# Side-chain replacements in a minibinder against RuvC

A methionine, flexible and nonpolar, lay on a helix in the middle of the site, with valines and an isoleucine nearby and charged residues around the rim. It belonged to the target, bacterial RuvC, the endonuclease that resolves Holliday junctions.

Target sequence: MLVLGVDPGSNVTGYGLVEKKNHQLTCVHFGLIKPPAKAPFYQRIYHIFRGIEDIMAHYGPGEMAIEDIFYAKNVKSSLKLGHARGAILVAAAHRGIGVFEYSPLEIKKSVVGYGRAAKEQVRTMVRVILKLKEEPALDASDALAVAVCHLNWSRFATLTANPRHEGSRK

Starting binder sequence: SEEERRLIARALSLQEDALKHPENFDKKEMKTALEIAINLAKGAKREGWTYLYRRAMAVIKRLRELIAQ

Predicted structure:
């Protein structure tokens, strides 16, 4: 099963493609989507949508994993992140693939083994788990972490026959 | 809880597997893995999970040896 992990950002969006095959996780590809810095915000959002759509068209992932939103004190940053995230969700819906959302706590627990892990610890374990030869950019590493978390969760859910994250409960 | 036990066991298994090929890591990564292993050992000790604690201590010993090289 091939999963697209996404780390949304209005300036830089990270993505990572992880495949589970024979109980092993393999990184297929990772990268960044960087909208033109001088473009109007609505054009930057379109660039993110197109970038994610192009990646899905090229690699054909069956599912998307994305980090849940948590409100920050900066309202403007939260709104821009929400717009970028919305474009990514629309791209997934347009392709008809399922979207699975994970909290920062769930990602840390799944990747490191405890919830109070530092981001550097998560990033190191992403490289260890996926046997990466090259160090990914921080946003791409974070996107890979979400994909790893999803594949670890999907493995548990498959064993229990009880998927708990599909379609995001509200 | 049982979920915490399973998370610690999985994390130790991933480190144990990675340490089969220590040439794939630099010293900074080994030091970070050591920090993680120490925290896993503390969690296992606090909960009384003796087998997991011994596994974590073996990982810690191996990482300290590799860092010292």
């Amino acid at each position: 099963m091939l999963v697209l992990g996404v780390d949304p950002g209005s300036n830089v969006t990270g993505y990572g493609l992880v495949e589970k095959k024979n109980h092993q996780l393999t990184c297929v590809h990772f990268g960044l989507i960087k909208p033109p810095a001088k473009a109007p915000f609505y054009q930057r959002i379109y660039h993110i949508f197109r970038g994610i759509e192009d990646i899905m068209a090229h690699y054909g992932p069956g599912e998307m994993a994305i980090e849940d939103i948590f409100y920050a004190k900066n309202v403007k940053s939260s709104l821009k992140l929400g717009h970028a995230r919305g474009a990514i969700l629309v791209a997934a819906a347009h392709r008809g693939i399922g979207v699975f959302e994970y909290s920062p706590l769930e990602i840390k627990k799944s990747v490191v083994g405890y919830g109070r892990a530092a981001k550097e610890q998560v990033r190191t374990m992403v490289r260890v788990i996926l046997k990466l030869k090259e160090e990914p950019a921080l946003d791409a590493s974070d996107a890979l972490a979400v994909a790893v978390c999803h594949l670890n969760w999907s493995r548990f859910a498959t064993l229990t026959a009880n998927p708990r994250h599909e379609g995001s409960r509200k | 809880s049982e979920e915490e036990r399973r998370l610690i066991a999985r994390a130790l298994s991933l480190q144990e597997d990675a340490l089969k090929h220590p040439e794939n890591f630099d010293k900074k990564e080994m030091k970070t893995a050591l920090e993680i292993a120490i925290n896993l050992a503390k969690g296992a000790k606090r909960e009384g999970w003796t087998y997991l604690y011994r596994r974590a201590m073996a990982v810690i010993k191996r990482l300290r040896e590799l860092i010292a090289q």

The 69-residue binder approached that methionine, Met125, with its first and second helices. Each mutant was compared with the template, meaning the best design up to that point. All structures and effects here were predicted and assessed at the interface by computation, not measured.

## Leu7→Asp

Leu7→Asp was predicted to strengthen binding greatly. On binder helix 1, leucine had rested against target Lys109; aspartate kept that contact and added target Gly113. The binder shifted, its Glu3 forming a salt bridge with Lys109 and its Ala11 and Leu14 meeting target Val112 and Val111, although Asn39 lost its hydrogen bond to target Tyr114. Shedding a bulky nonpolar group may have let the helix settle better. This mutant became the template.

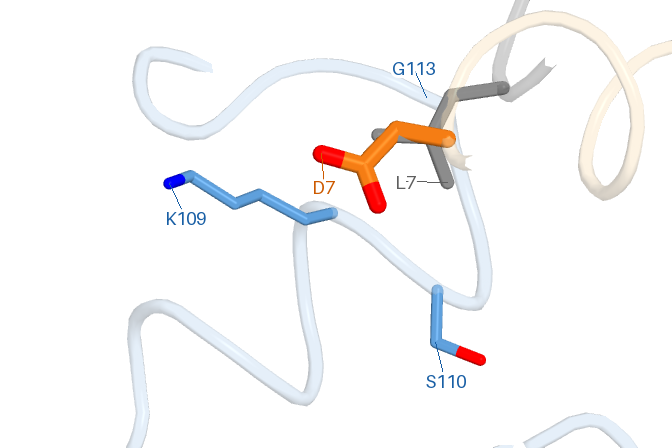
Leu7→Asp, with the old side chain in gray, the new one in orange, and target Lys109, Ser110 and Gly113 in blue. These views use one predicted model apiece and draw its polar contacts as dashes; only those that persist from model to model count as bonds in the text.

## Leu14→Tyr

Leu14→Tyr probably impaired binding severely, according to the prediction. On helix 1, leucine had touched target Val111, Ile129 and Asn152. Tyrosine lay against target Met125 and Ile129 and hydrogen-bonded to Asn152, but the binder moved and lost its Glu3 salt bridge and Ala11 contact. In this template, accommodating the ring may have cost more than it returned.

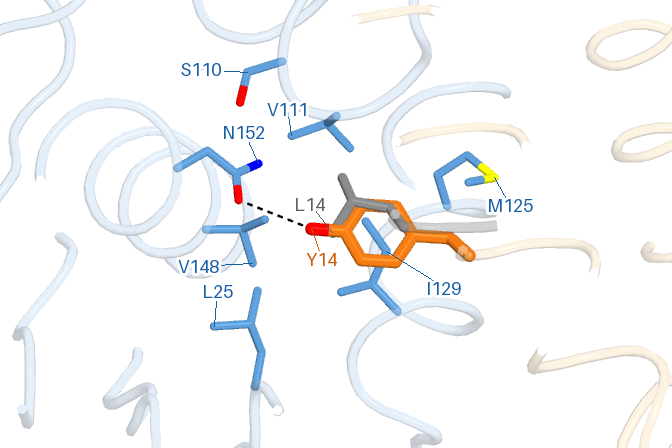
Leu14→Tyr among target Val111, Met125, Ile129 and Asn152.

## Ala18→Thr

The computed verdict on Ala18→Thr was much worse binding. Alanine, on helix 1, had only grazed target Val128 and Ile129, and the mutant could not be placed reliably on the target. Perhaps there was too little room for a branched, polar side chain.

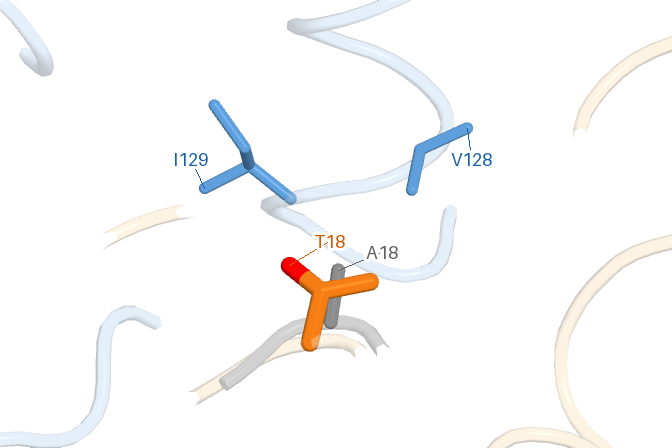
Ala18→Thr beside target Val128 and Ile129.

## Glu3→Gly + Asn39→Val

With Glu3→Gly + Asn39→Val, the binder was expected to bind far less avidly. Glycine gave up the salt bridge to target Lys109. On helix 2, Asn39 had leaned on target Tyr114, whereas valine merely brushed target Val128 in a shifted complex. Both helices lost contacts, and neither replacement could be blamed alone.

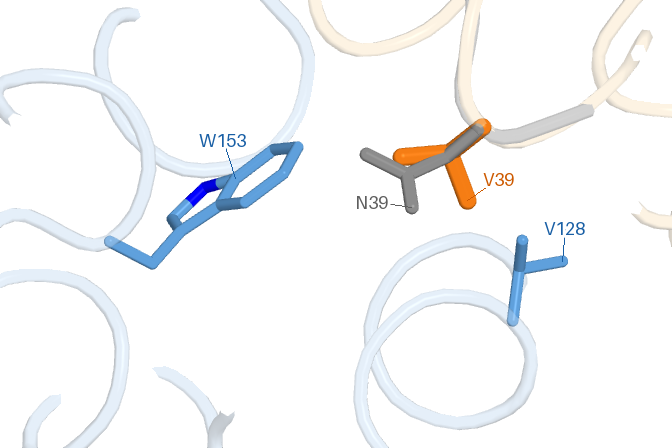
Asn39→Val near target Val128 and Trp153, with the old binder superimposed on the new pose.

## Gln15→Phe

Following Gln15→Phe, the modelled complex showed badly impaired binding. Glutamine had reached from helix 1 to target Met125; with phenylalanine, no dependable arrangement emerged. Aromatic rings often pair well with methionine, but this one may have been too broad and rigid for the space.

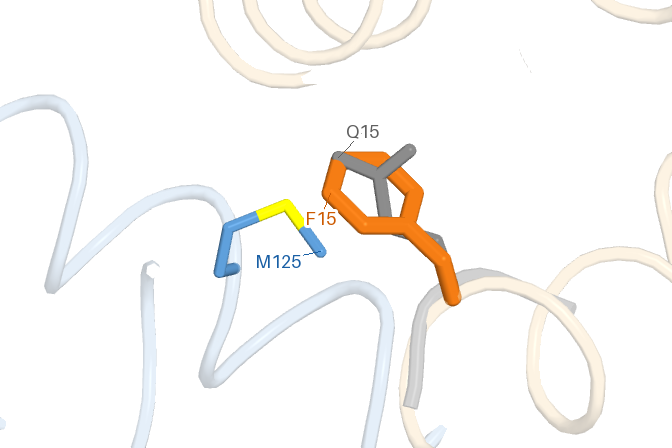
Gln15→Phe next to target Met125.

## Ala33→Leu

Ala33→Leu seemed to help predicted binding. Alanine, on helix 2, had scarcely reached target Met125, while leucine settled against target Thr124, plausibly filling spare room. The binder shifted, bringing its Leu14 onto Met125 and restoring the Asn39 hydrogen bond to target Tyr114, while its Glu3 left target Lys109 for Trp153. This mutant became the template, carrying Asp7 and Leu33.

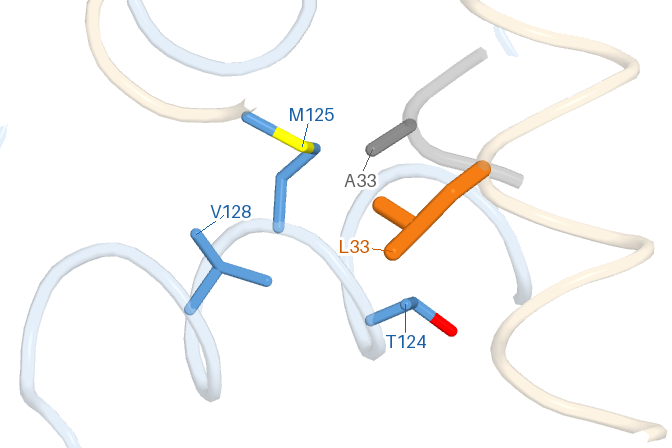
Ala33→Leu with target Thr124, Met125 and Val128.

## Arg10→Ile

Arg10→Ile weakened binding in the prediction. Arginine, on helix 1, had hydrogen-bonded to the backbone of target Ser110 and lain against target Asn152. Isoleucine only skimmed target Arg155. Its shorter side chain, unable to donate a hydrogen bond, likely explained the loss.

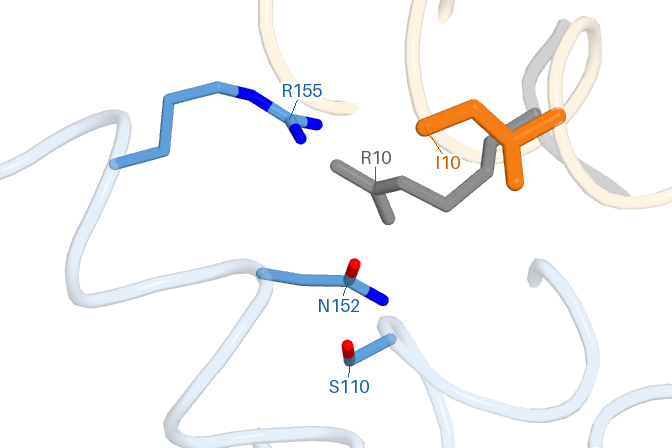
Arg10→Ile near target Ser110, Asn152 and Arg155.

## Phe25→Asp

As modelled, Phe25→Asp probably impaired binding greatly. From the loop between the binder's first two helices, phenylalanine had covered target Val128. Aspartate found no stable partner, the binder moved, and its Asn24 lost a backbone hydrogen bond to target Arg127. A short, charged group presumably made a poor cover for nonpolar valine.

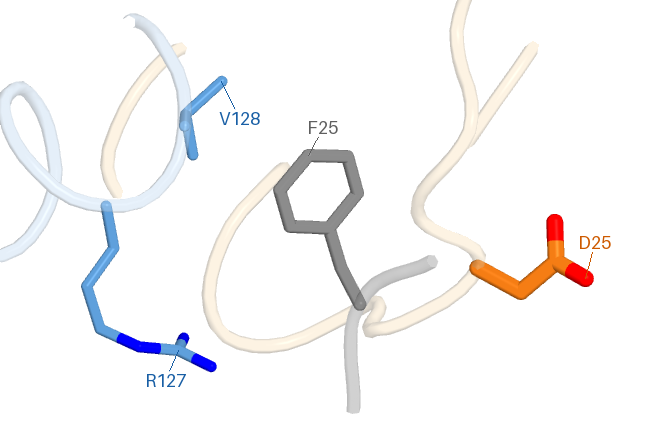
Phe25→Asp beside target Arg127 and Val128.

## Leu33→Phe

For Leu33→Phe, the computed verdict was worse binding. The ring kept leucine's contact with target Thr124 and added target Val128, but target Tyr114 lost its hydrogen bond with binder Asn39 and its contact with binder Leu40. The extra bulk may have disturbed the fit farther along helix 2.

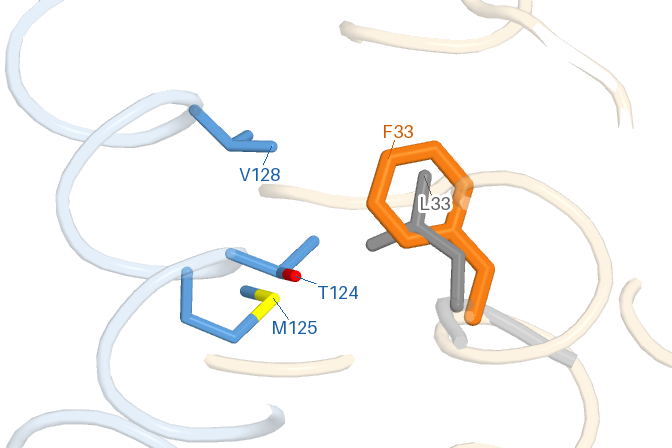
Leu33→Phe with target Thr124, Met125 and Val128.

## Arg10→Ile + Ile36→Val

With Arg10→Ile + Ile36→Val, the binder was predicted to hold the target much less tightly. Position 10 again lost its hydrogen bond to target Ser110. On helix 2, Ile36 had nestled among target Val112, Gln121 and Met125, and the smaller valine fell short of Met125. The decline exceeded that of Arg10→Ile alone, suggesting that trimming position 36 added harm.

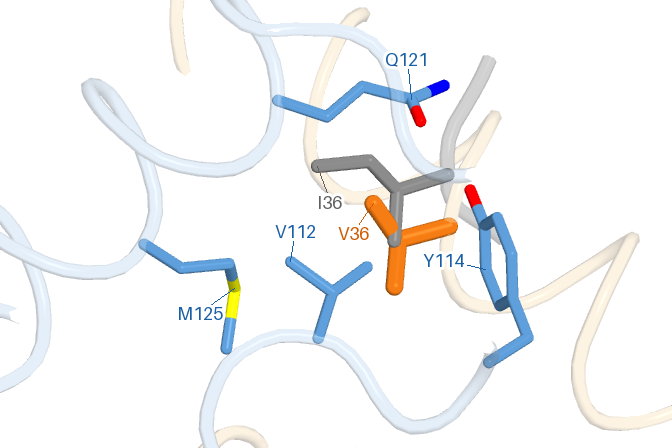
Ile36→Val among target Val112, Tyr114, Gln121 and Met125.

## Asp7→Pro + Asn39→Leu

Following Asp7→Pro + Asn39→Leu, predicted binding was essentially unchanged. Proline touched target Lys109 and Gly113 as aspartate had, and leucine stayed against target Tyr114 without the hydrogen bond. A new salt bridge from binder Glu4 to Lys109 may have compensated. The template was retained.

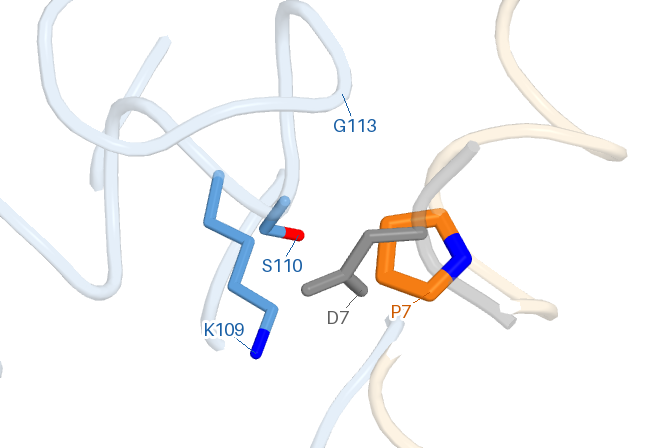
Asp7→Pro near target Lys109, Ser110 and Gly113.

## Phe25→Leu

Phe25→Leu seemed to matter little for computed binding. Leucine only brushed target Arg127 and Val128, where the ring had rested on the valine. Binder Asp17 gained a salt bridge to target Lys131, while binder Glu35 lost a hydrogen bond to target Gln121. These changes may have balanced, and the template stayed as it was.

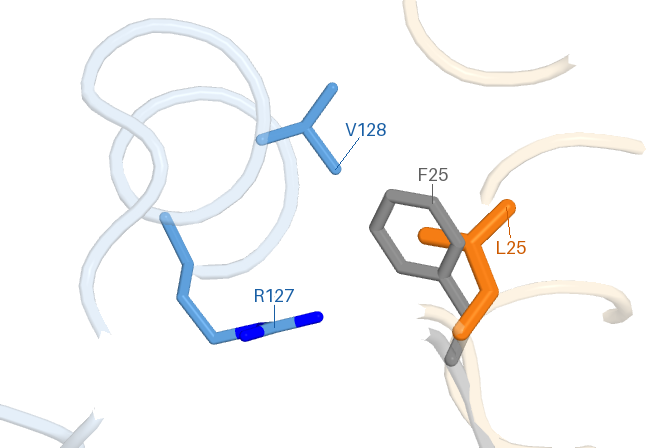
Phe25→Leu beside target Arg127 and Val128.

## Asp7→Asn + Ala11→Gly

Asp7→Asn + Ala11→Gly left predicted binding about the same. Asparagine preserved the contacts with target Lys109 and Gly113, and glycine lost only alanine's faint touches on target Val112, Gly113 and Met125. Like the proline mutant, this suggested that position 7 did not need a negative charge. Neither replacement was kept.

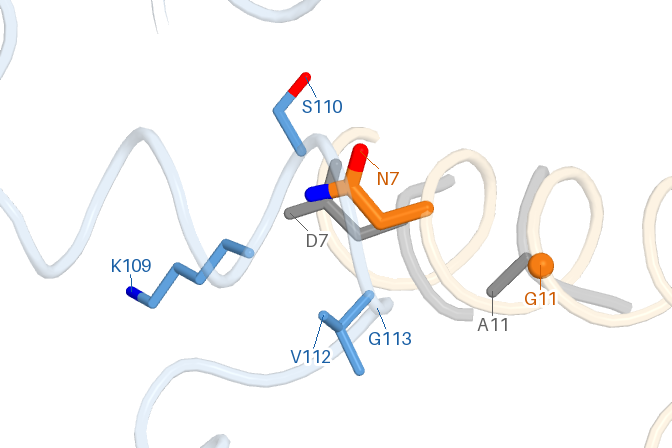
Asp7→Asn + Ala11→Gly with target Lys109, Ser110, Val112 and Gly113.

## Arg6→Trp + Ile36→Met

Arg6→Trp + Ile36→Met probably impaired binding severely, going by the prediction. On helix 1, tryptophan lay against target Phe156 and Leu159, where arginine had hardly reached Phe156. Methionine kept isoleucine's partners and added target Thr124. The contacts did not explain the decline, and neither replacement was tested alone.

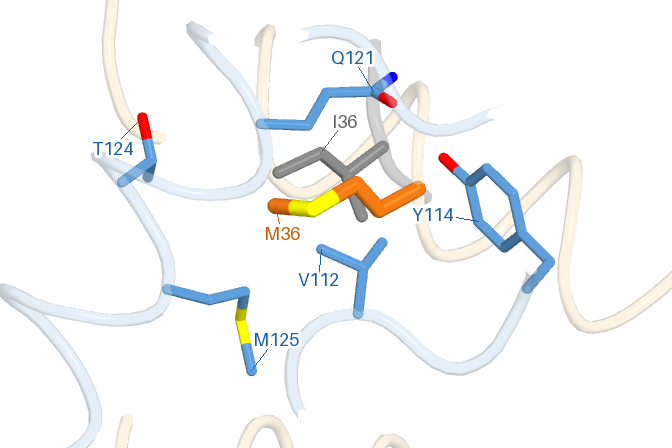
Ile36→Met among target Val112, Gln121, Thr124 and Met125.

## Ile8→Val + Arg10→Glu

The modelled verdict on Ile8→Val + Arg10→Glu was worse binding. Either side chain at position 8 of helix 1 only grazed target Gly113. Glutamate formed a salt bridge with target Arg155 but surrendered arginine's contacts with target Ser110 and Asn152. That trade seemed the likelier cause, although the pair could not be separated.

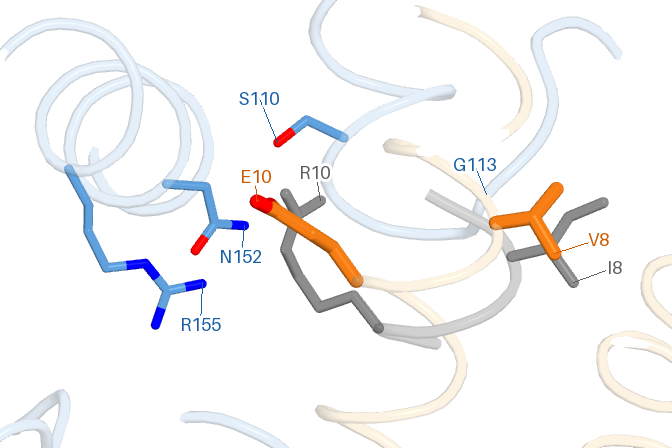
Ile8→Val + Arg10→Glu with target Ser110, Gly113, Asn152 and Arg155.

## Ile36→Gln

With Ile36→Gln, the binder was expected to bind far less avidly. Isoleucine's fit among target Val112, Gln121 and Met125 gave way to a complex too uncertain to interpret. Burying a polar amide on this largely nonpolar patch was probably costly.

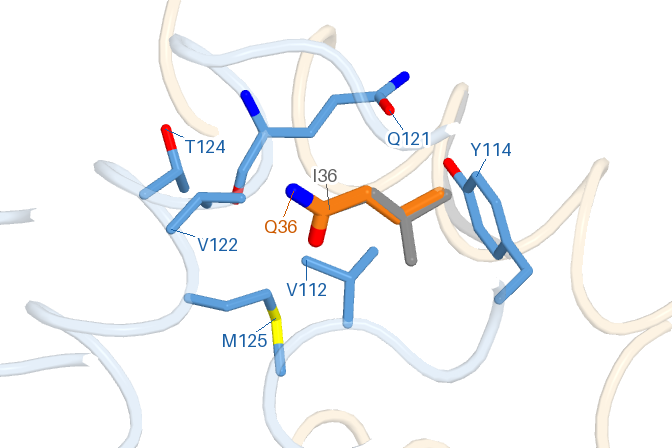
Ile36→Gln, overlaid on the earlier design's pose, near target Val112, Gln121, Val122 and Met125.

## Ile36→Asn

Following Ile36→Asn, computed binding fell sharply. Again the binder had no reliable placement. Shortening the amide brought no rescue, consistent with target Val112 and Met125 preferring isoleucine's hydrocarbon surface.

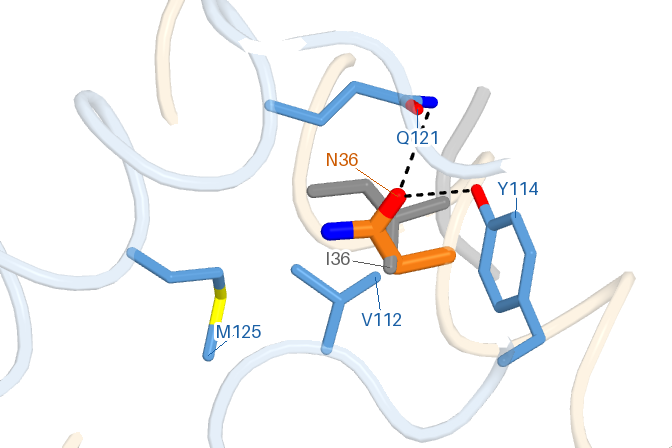
Ile36→Asn with target Val112, Tyr114, Gln121 and Met125.

## Ile36→Glu

Ile36→Glu seemed to hurt predicted binding badly. No trustworthy complex emerged, so new contacts could not be read. Taking isoleucine's place beside target Val112 and Met125 would presumably have stripped water from the carboxylate without offering an opposite charge.

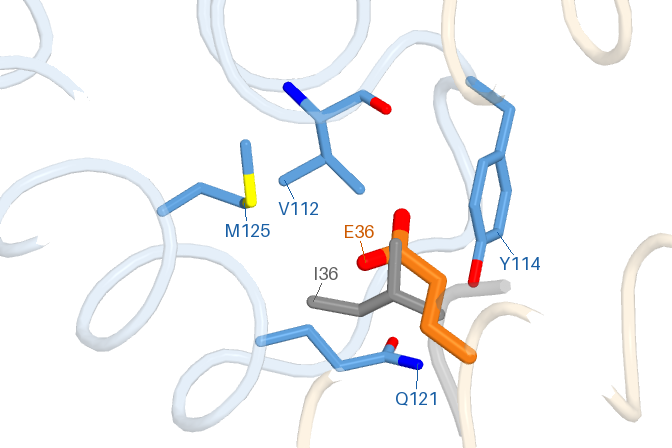
Ile36→Glu with target Val112, Tyr114, Gln121 and Met125.

## Leu14→Tyr + Phe25→Leu

Leu14→Tyr + Phe25→Leu was predicted to strengthen binding. Tyrosine kept leucine's contacts with target Met125 and Ile129 and added a hydrogen bond to target Asn152, while binder Leu25 sat more lightly on target Val128 than the ring had. Binder Gln15 and Ala18 settled against Met125 and Val128, respectively, and binder Asp17 formed a salt bridge with target Lys131.

Alone, Phe25→Leu had been neutral, and Leu14→Tyr had fared far worse in a template lacking Leu33. The binder's Leu33, its smaller residue 25, or both may have helped accommodate tyrosine. Both replacements were kept.

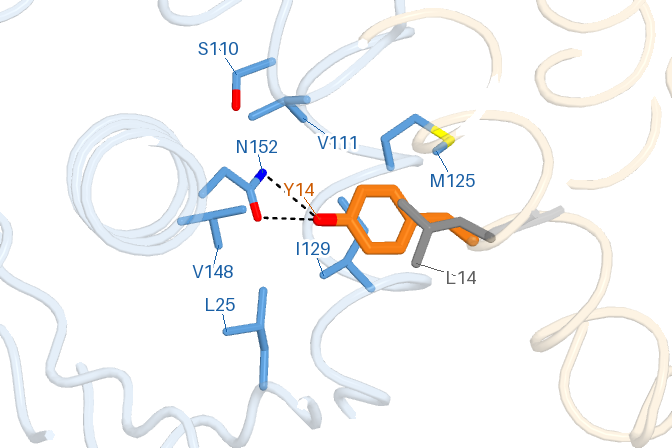
Leu14→Tyr among target Val111, Met125, Ile129 and Asn152.

## The resulting design

The best design overall carried Leu7→Asp + Leu14→Tyr + Phe25→Leu + Ala33→Leu. Its interface was modelled with confidence, and its predicted binding was far better than that of the start.

Final binder sequence: SEEERRDIARALSYQEDALKHPENLDKKEMKTLLEIAINLAKGAKREGWTYLYRRAMAVIKRLRELIAQ

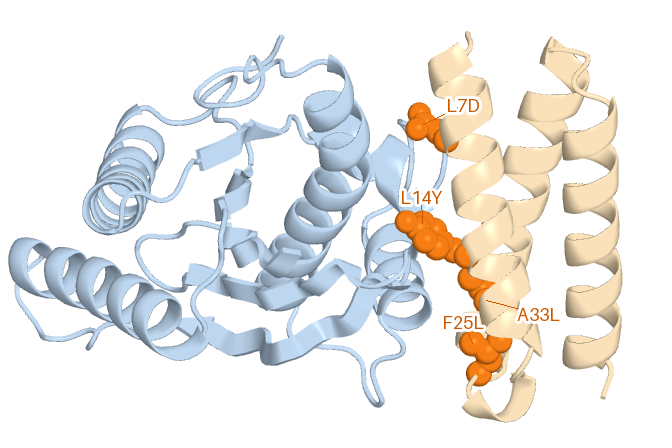
The whole final complex, with the target in pale blue, the binder in pale orange, and side chains that differ from the start as orange spheres.

## What RuvC wanted from a binder

The predictions favored closely fitted cover for target Val112, Met125, Val128 and Ile129. On binder helix 2, that meant isoleucine at 36 and leucine, rather than alanine or phenylalanine, at 33, with Asn39 and Leu40 against target Tyr114. On helix 1, it meant glutamine at 15, a small alanine at 18, and leucine or tyrosine at 14, the latter favored only alongside binder Leu25 and Leu33. Loop position 25 accepted nonpolar phenylalanine or leucine.

At the rim, the predictions favored arginine at binder position 10 and a compact residue at 7, apparently regardless of charge. Salt bridges from binder Asp17 and Glu29 to target Lys131 and Arg127 bordered the final interface.

The changes to avoid, by these predictions, were polar or charged side chains at 36, aspartate at 25, threonine at 18 and phenylalanine at 15. Added contacts alone did not guarantee better predicted binding, and a replacement's value could depend on the residues around it.